Interviewer: The target is the HTH-type transcriptional regulator ywnA from Bacteroidota.

Its sequence is: MNNLRFATAIHILVLTEKFKGQLITSDFIAGSINVNPVVVRREIKFLKEAGFIDSKKGKEGGIYLVKDSADILLGDVYKIVNQENVFGRMNHTNPECPVGKQMNNNLEKLFDDAESELIKSLNHKTLKQFCDEFQ

The starting minibinder is: SAEIRKLERELRQAFDLLKLSRQMLAAVRRQEAADEANGTATRERKAMARRNKRAFKRQIRRLKRRIRRLKRELRRAKRRNQ

Backbone model:
Amino acid sequence: MNNLRFATAIHILVLTEKFKGQLITSDFIAGSINVNPVVVRREIKFLKEAGFIDSKKGKEGGIYLVKDSADILLGDVYKIVNQENVFGRMNHTNPECPVGKQMNNNLEKLFDDAESELIKSLNHKTLKQFCDEFQ
Amino acid sequence: SAEIRKLERELRQAFDLLKLSRQMLAAVRRQEAADEANGTATRERKAMARRNKRAFKRQIRRLKRRIRRLKRELRRAKRRNQ
Repeated sequence: MNNLRFATAIHILVLTEKFKGQLITSDFIAGSINVNPVVVRREIKFLKEAGFIDSKKGKEGGIYLVKDSADILLGDVYKIVNQENVFGRMNHTNPECPVGKQMNNNLEKLFDDAESELIKSLNHKTLKQFCDEFQ
Repeated sequence: SAEIRKLERELRQAFDLLKLSRQMLAAVRRQEAADEANGTATRERKAMARRNKRAFKRQIRRLKRRIRRLKRELRRAKRRNQ
């Protein structure tokens, strides 16, 4: 489920960049992604709160990009949509075992380090650069 | 003039999105026909096709109106620069 959120957010942003100057509806975006519009509206809420996009109400309304695509790092998008640990939950370990007692703190550090490297890797590319890969 | 160039850019972008919207509508219709022919047209797939067709048709109507508006604005801007 987390992977779909990132892909969905990126798809929204790519559409708003490729068609900047036009307002596109959430229903149009949902049709492009091929998902229920509720999924798209949820991600739009997070992207608006993060200051990447905004919306205009009314019959002529829609979604548009407000932050320069050259200033949007893909790792920043990842952080907005990924609110939970990539590796999932940890066990309720036995505190009477020295290994069990220390396991979750040590795993948390390991997982944080791994996620930091993932974000660094994504940050090698801006939204603008990624959009340039589409024909 | 800067105003004319801006309007021409916006008009091009609106035509590009209109073309894409029409292509997407056609793709939904092709998939619908294939689903019926193959016996794979579930209730869920039919409902999604209907939603997507409505969305693409709405975007097409909005773009047609916007293109008419932009063409008027462009004509007026060209007259002002005469």

Designer: All structures and binding effects here are computed rather than measured, so they may be mistaken.

Interviewer: Is the binder's L20P variant expected to keep, gain or lose binding to the target?

Designer: Likely to keep it. L20, in the binder's first helix, rests against target F19, while proline makes no lasting contact. Other contacts shift: binder R58 trades its salt bridge with target D27 for a hydrogen bond to the backbone of target K59, and binder N52 meets target G31. Proline usually strains a helix, but such shifts may offset the cost. The starting design remains the current lead.

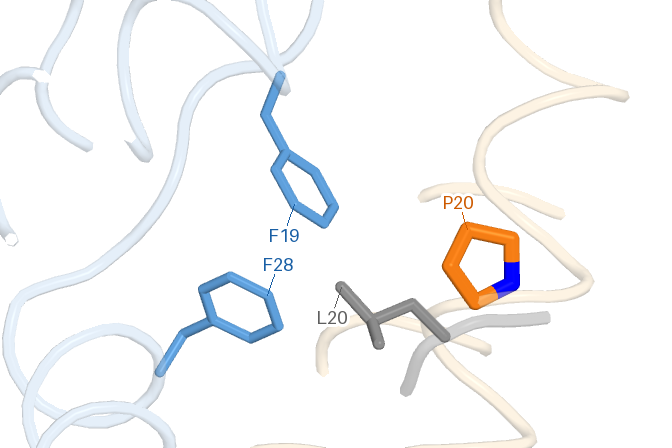
Binder mutation L20P, with the old side chain in gray, the new one in orange, and target F19 and F28 in blue. In every panel, a dashed line is a polar contact in that particular model; the text follows the consensus of the predictions, so the two can differ.

Interviewer: Is predicted binding gained or reduced with F56I?

Designer: Reduced. From the binder's second helix, F56 lies against target F28 and G31, and isoleucine holds on to neither. A flat ring can both meet another aromatic residue and cover the backbone that a glycine leaves exposed, which a shorter, branched side chain probably cannot manage. Binder N52 picks up target G31, apparently without making up the difference. F56 stays.

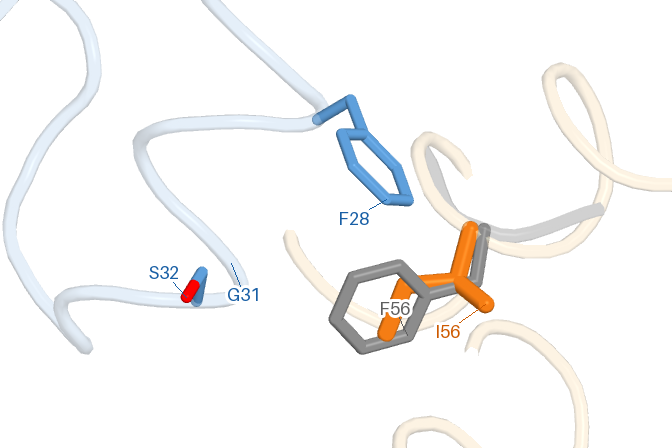
Binder mutation F56I beside target F28, G31 and S32.

Interviewer: How does Q13N rate: better binder, worse binder, or equivalent?

Designer: A better binder, by prediction. At this first-helix position, both amides hydrogen-bond to the backbone of target K20, but asparagine, shorter by a methylene, also settles against target F19. Binder E10 gains contact with target G21, and binder R58 switches from target D27 to the backbone of target K59. The shorter side chain may let the helix fit this target loop more snugly. Q13N becomes the current lead.

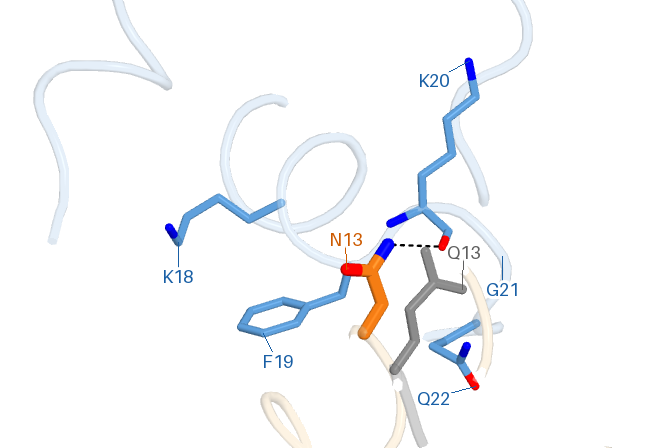
Binder mutation Q13N with target K18, F19, K20, G21 and Q22.

Interviewer: Should we expect S21T to keep, gain or lose binding?

Designer: Likely to lose it. Serine and threonine both only graze target F28 from the first helix. Around them, binder M48 gains target V35, but binder E10 and N13 stop packing against target G21 and F19, and binder Q59 loses its hydrogen bond to the backbone of target L23. The extra methyl group may disturb how the helices sit. Serine is retained.

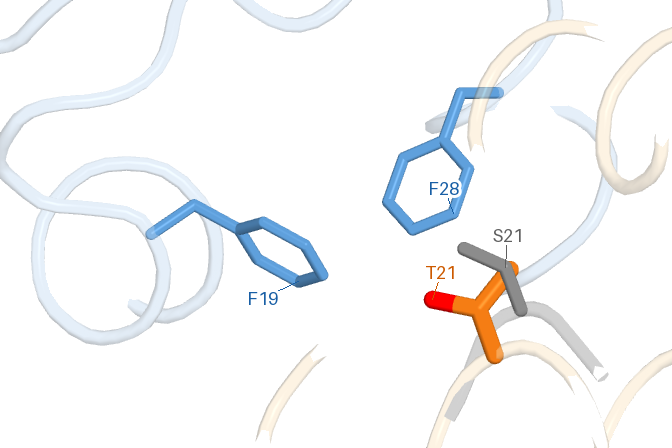
Binder mutation S21T near target F19 and F28.

Interviewer: With I4V, is modelled binding gained or reduced?

Designer: Neither; it's about the same. Position 4 lies near the start of the first helix, where neither isoleucine nor valine has a stable contact with the target. Trimming a carbon outside the interface seems to matter little, and the current lead keeps I4.

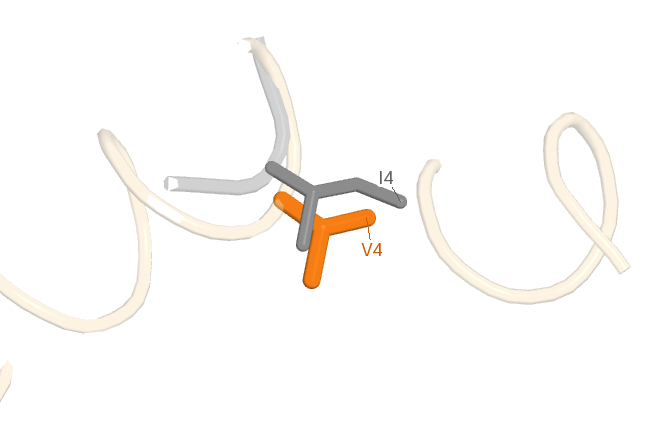
Binder mutation I4V, with no target residue close enough to be drawn.

Interviewer: Evaluate F56S: better binder, worse binder, or equivalent?

Designer: Predicted to be a far worse binder. Serine gives up the ring's contacts with target F28 and G31, and on the other helix, binder E10 and N13 lose their packing against target G21 and F19. The drop is larger than with isoleucine, which suggests that hydrophobic bulk has some value here, though the aromatic ring serves best of the three. F56 stays.

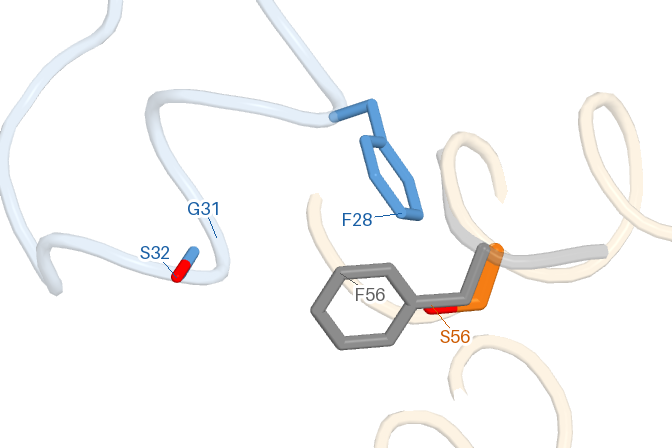
Binder mutation F56S alongside target F28, G31 and S32.

Interviewer: What is expected of L63S: does it keep, gain or lose binding?

Designer: Likely to gain binding. L63, in the second helix, only brushes target Q22, and serine has no lasting contact. Elsewhere, binder L20 reaches target F28, binder R62 hydrogen-bonds to the backbone of target K59, and the backbone of binder N13 bonds to target Q22. In exchange, binder E10 loses target G21 and Q22, and binder Q59 loses target L23. The benefit is probably indirect, with a smaller residue letting the interface resettle. The current lead is now Q13N/L63S.

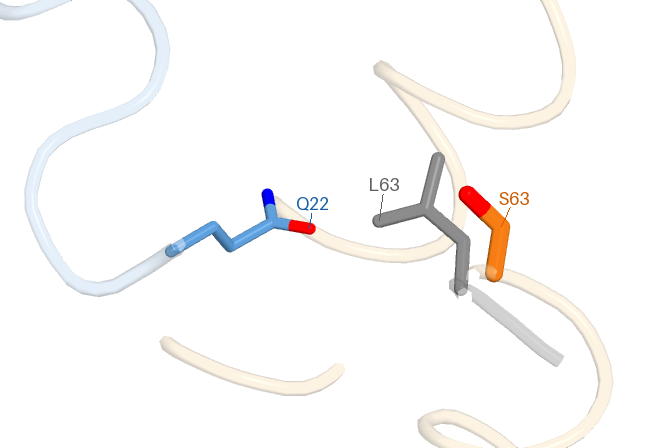
Binder mutation L63S next to target Q22.

Interviewer: Does Q59M raise or reduce predicted binding?

Designer: Neither; it's essentially unchanged. Q59, in the second helix, leans on target F28. Methionine does too and adds target I24, a natural partner for a nonpolar chain. Binder R62 meanwhile gains a salt bridge with target E60 but loses its bond to the backbone of target K59. These changes may cancel out, and the mutation is not carried forward.

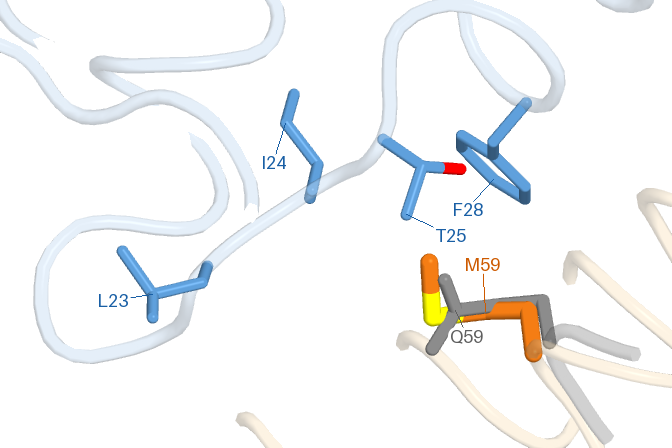
Binder mutation Q59M with target L23, I24, T25 and F28.

Interviewer: Would N13F make a better binder, a worse one, or an equivalent?

Designer: A worse one, as modelled. Phenylalanine preserves the bond from the binder's backbone to target Q22, but its ring cannot replace asparagine's hydrogen bond to the backbone of target K20. Binder L17 also loses target Q22, and binder M24 loses target S32. This loop appears to suit a small polar partner, so N13 stays.

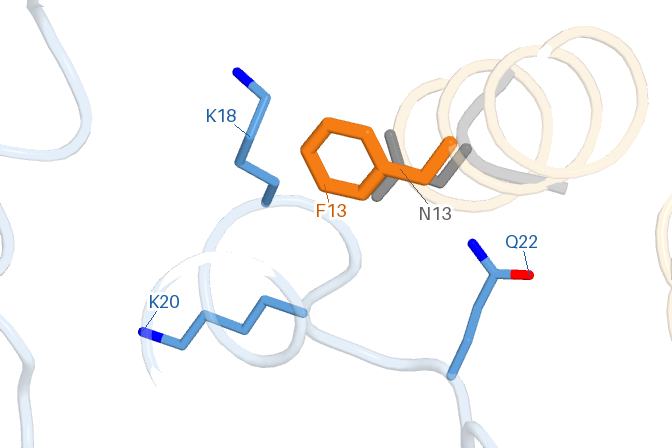
Binder mutation N13F beside target K18, K20 and Q22.

Interviewer: Is the A14Y variant expected to keep, gain or lose binding?

Designer: Likely to lose a great deal. A14, in the first helix, scarcely reaches target Q22. Tyrosine presses against it, and binder N13 now does so too. However, binder R66 loses both its packing with target Q22 and its hydrogen bond to the backbone of target G21, while binder L20 leaves target F28. The large ring probably crowds out more useful interactions. Alanine is retained.

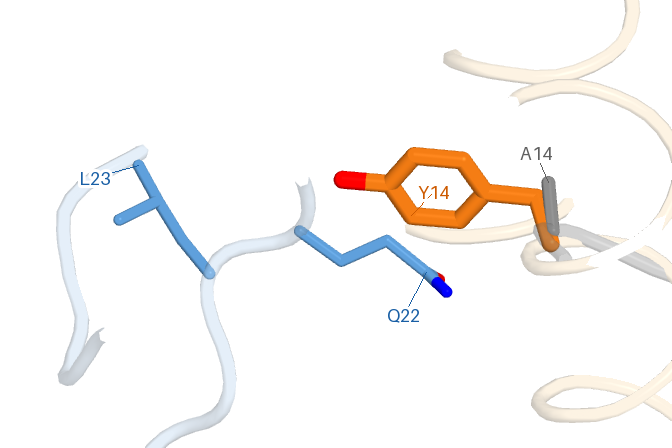
Binder mutation A14Y with target Q22 and L23.

Interviewer: Is computed binding gained or reduced with R58K?

Designer: Neither; it holds about level. In the current lead, R58 on the second helix only skims target T25, D27 and K59, and lysine skims just K59. The positive charge is conserved and there seems to be little contact to lose. The current lead keeps arginine.

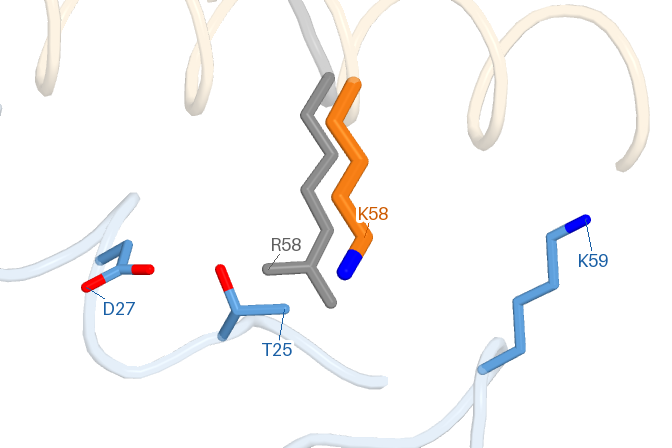
Binder mutation R58K near target T25, D27 and K59.

Interviewer: And L17V: better binder, worse binder, or equivalent?

Designer: Far worse, in the prediction. L17 extends from the first helix to target F19, Q22 and F28. Valine still meets F19 and Q22 but falls short of F28, and the backbone of binder N13 loses its bond to target Q22. Leucine's length seems necessary to span both aromatic rings, and valine is also less at home in a helix. L17 stays.

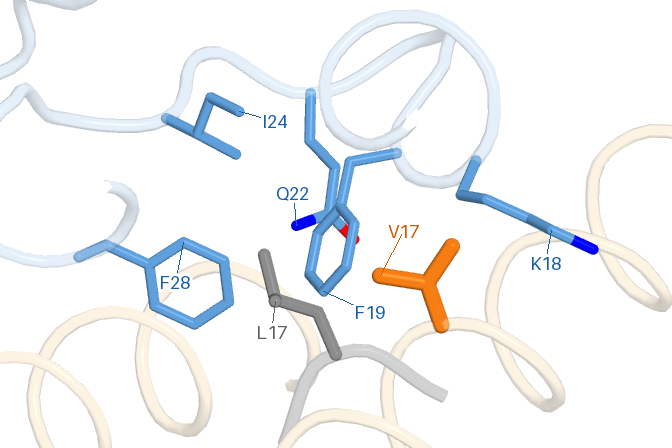
Binder mutation L17V among target K18, F19, Q22, I24 and F28.

Interviewer: Would you expect R62T to keep, gain or lose binding?

Designer: Likely to lose it. From the second helix, R62 lies along target E60 and hydrogen-bonds to the backbone of target L23, K59, E60 and G61. Arginine suits such a site because its long chain ends in a group that can donate to several carbonyls at once. Threonine, presumably too short, maintains none of this, and binder L20 also loses target F28. R62 is kept.

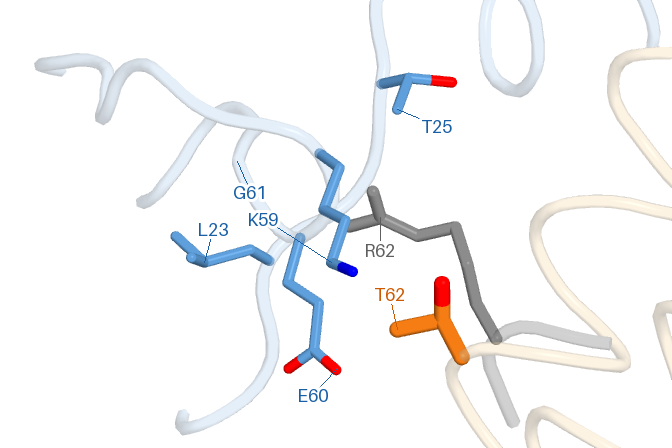
Binder mutation R62T with target L23, T25, K59, E60 and G61.

Interviewer: With R51S, is predicted binding gained or reduced?

Designer: Neither; it's much the same. R51, in the second helix, makes only glancing contact with target N36 and P37, and serine still grazes P37. This arginine appears to sit at the rim of the interface, where its length and charge add little. The current lead is unchanged.

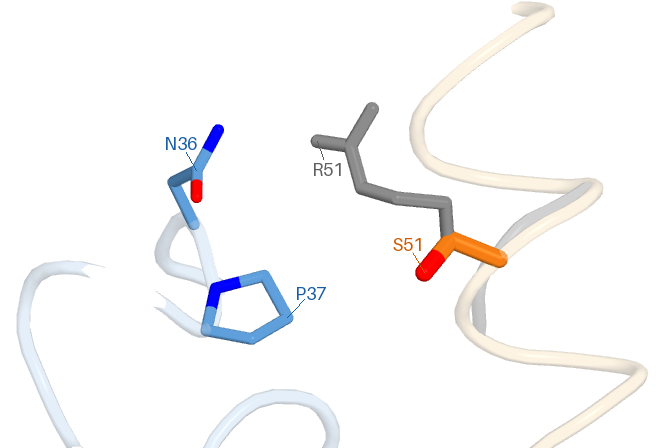
Binder mutation R51S near target N36 and P37.

Interviewer: Evaluate R62H: better, worse, or equivalent?

Designer: Expected to be a far worse binder. Histidine retains the hydrogen bond to the backbone of target K59 but loses arginine's contacts with target L23, E60 and G61. Its compact ring probably cannot bridge those backbone groups. The contacts don't explain why it fares worse than threonine. Arginine stays.

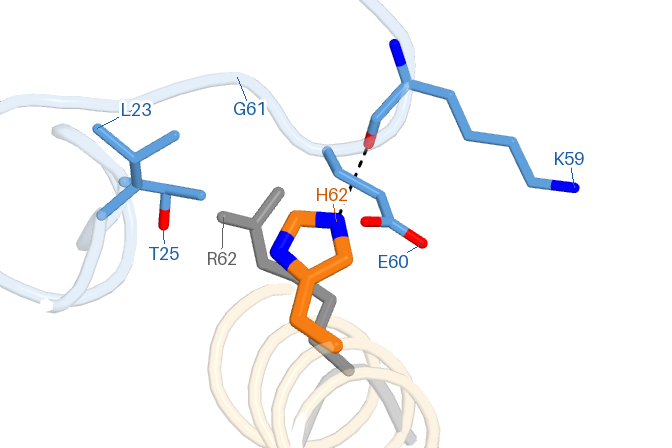
Binder mutation R62H beside target L23, T25, K59, E60 and G61.

Interviewer: Is L20I predicted to keep, gain or lose binding?

Designer: Likely to keep it. In the current lead, L20 touches target F19 and F28, whereas isoleucine touches only F19. Since proline is also tolerated here in the starting design, the exact shape of this side chain seems unimportant. The mutation is not carried forward.

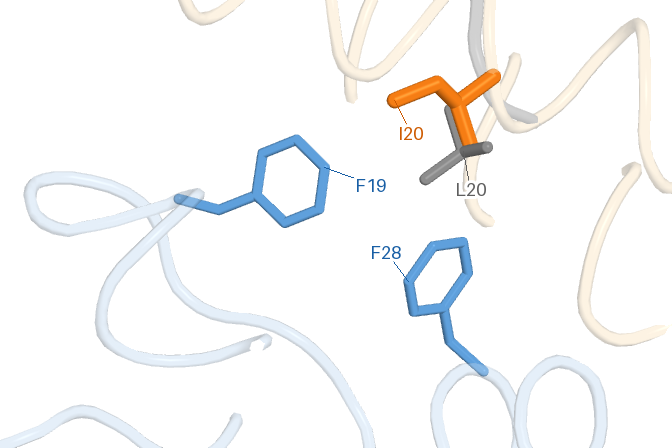
Binder mutation L20I with target F19 and F28.

Interviewer: Is modelled binding gained or reduced with R69E?

Designer: Gained. Neither residue at this second-helix position holds a contact with the target. Binder E10 regains target G21 and takes over from binder N13 in making a backbone hydrogen bond to target Q22, while binder R66 stops packing against Q22. Those shifts don't clearly explain the gain, though glutamate might ease repulsion along a very positively charged helix. The current lead becomes Q13N/L63S/R69E.

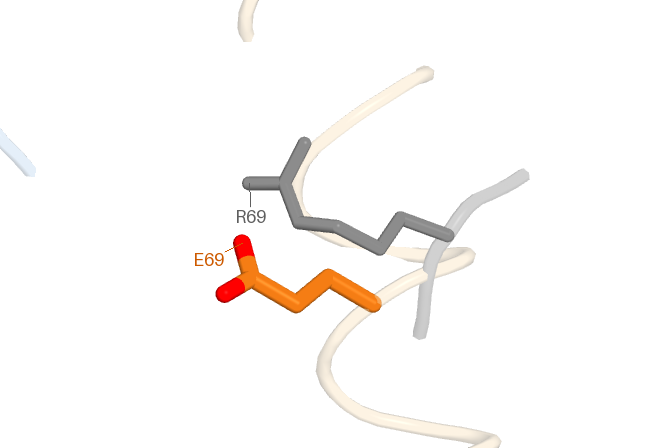
Binder mutation R69E, with no target residue near enough to be shown.

Interviewer: How does N13Q rate: better binder, worse binder, or equivalent?

Designer: A worse binder, by prediction. Restoring glutamine preserves the hydrogen bond to the backbone of target K20, but the side chain now rests on K20 in place of target F19. This mirrors Q13N and suggests that the shorter amide fits the loop better even with the other mutations present. N13 stays.

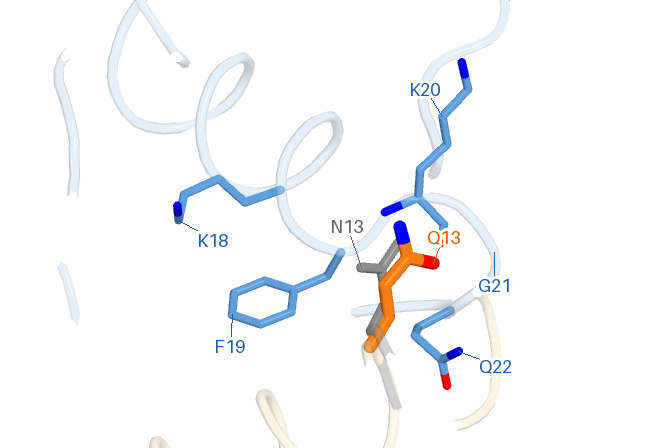
Binder mutation N13Q alongside target K18, F19, K20, G21 and Q22.

Interviewer: Should we expect L17Y to keep, gain or lose binding?

Designer: Likely to lose it, by a wide margin. Tyrosine touches the same target residues that leucine does in the current lead: F19, Q22, I24 and F28. Yet binder E10 loses target G21 and Q22, and binder N13 loses target F19. The bulkier ring may wedge that stretch of helix away from the loop. With valine apparently too small, this looks like a site that is strict about size, and L17 is retained.

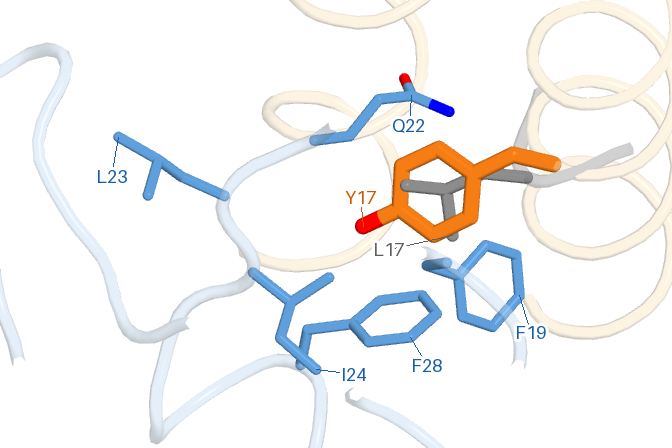
Binder mutation L17Y among target F19, Q22, L23, I24 and F28.

Interviewer: Which variant ranks best overall?

Designer: Q13N/L63S/R69E, which is predicted to bind far better than the start and has a confidently modelled interface.

Its sequence is: SAEIRKLERELRNAFDLLKLSRQMLAAVRRQEAADEANGTATRERKAMARRNKRAFKRQIRRSKRRIRELKRELRRAKRRNQ

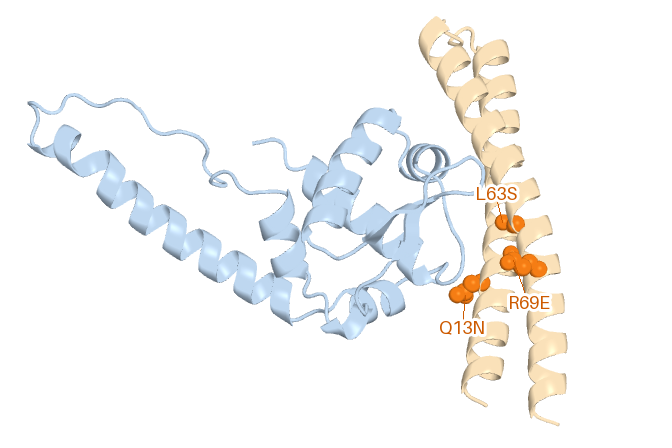
The whole final complex, with the target in pale blue, the binder in pale orange, and the side chains that differ from the start as orange spheres.

Interviewer: What does this target want from a binder?

Designer: The predictions favor well-fitted hydrophobic side chains around target F28: leucine at binder position 17, which also reaches target F19 and I24, and phenylalanine at 56, which also covers target G31. They favor hydrogen bonds to the target's loop backbones as well, from a short asparagine at binder position 13 to target K20, and from a long arginine at 62 to target L23, K59 and G61. On the binder's second helix, serine at 63 and glutamate at 69 are preferred, probably for indirect reasons, while binder positions 4, 20, 51, 58 and 59 tolerate the substitutions tried.

Within the binder, the predictions argue against shrinking or enlarging L17, removing the ring at 56, shortening R62, or putting larger residues in place of N13, A14 or S21. Extra contact alone is a poor guide, since a bulky side chain can touch the target while costing its neighbors their own interactions.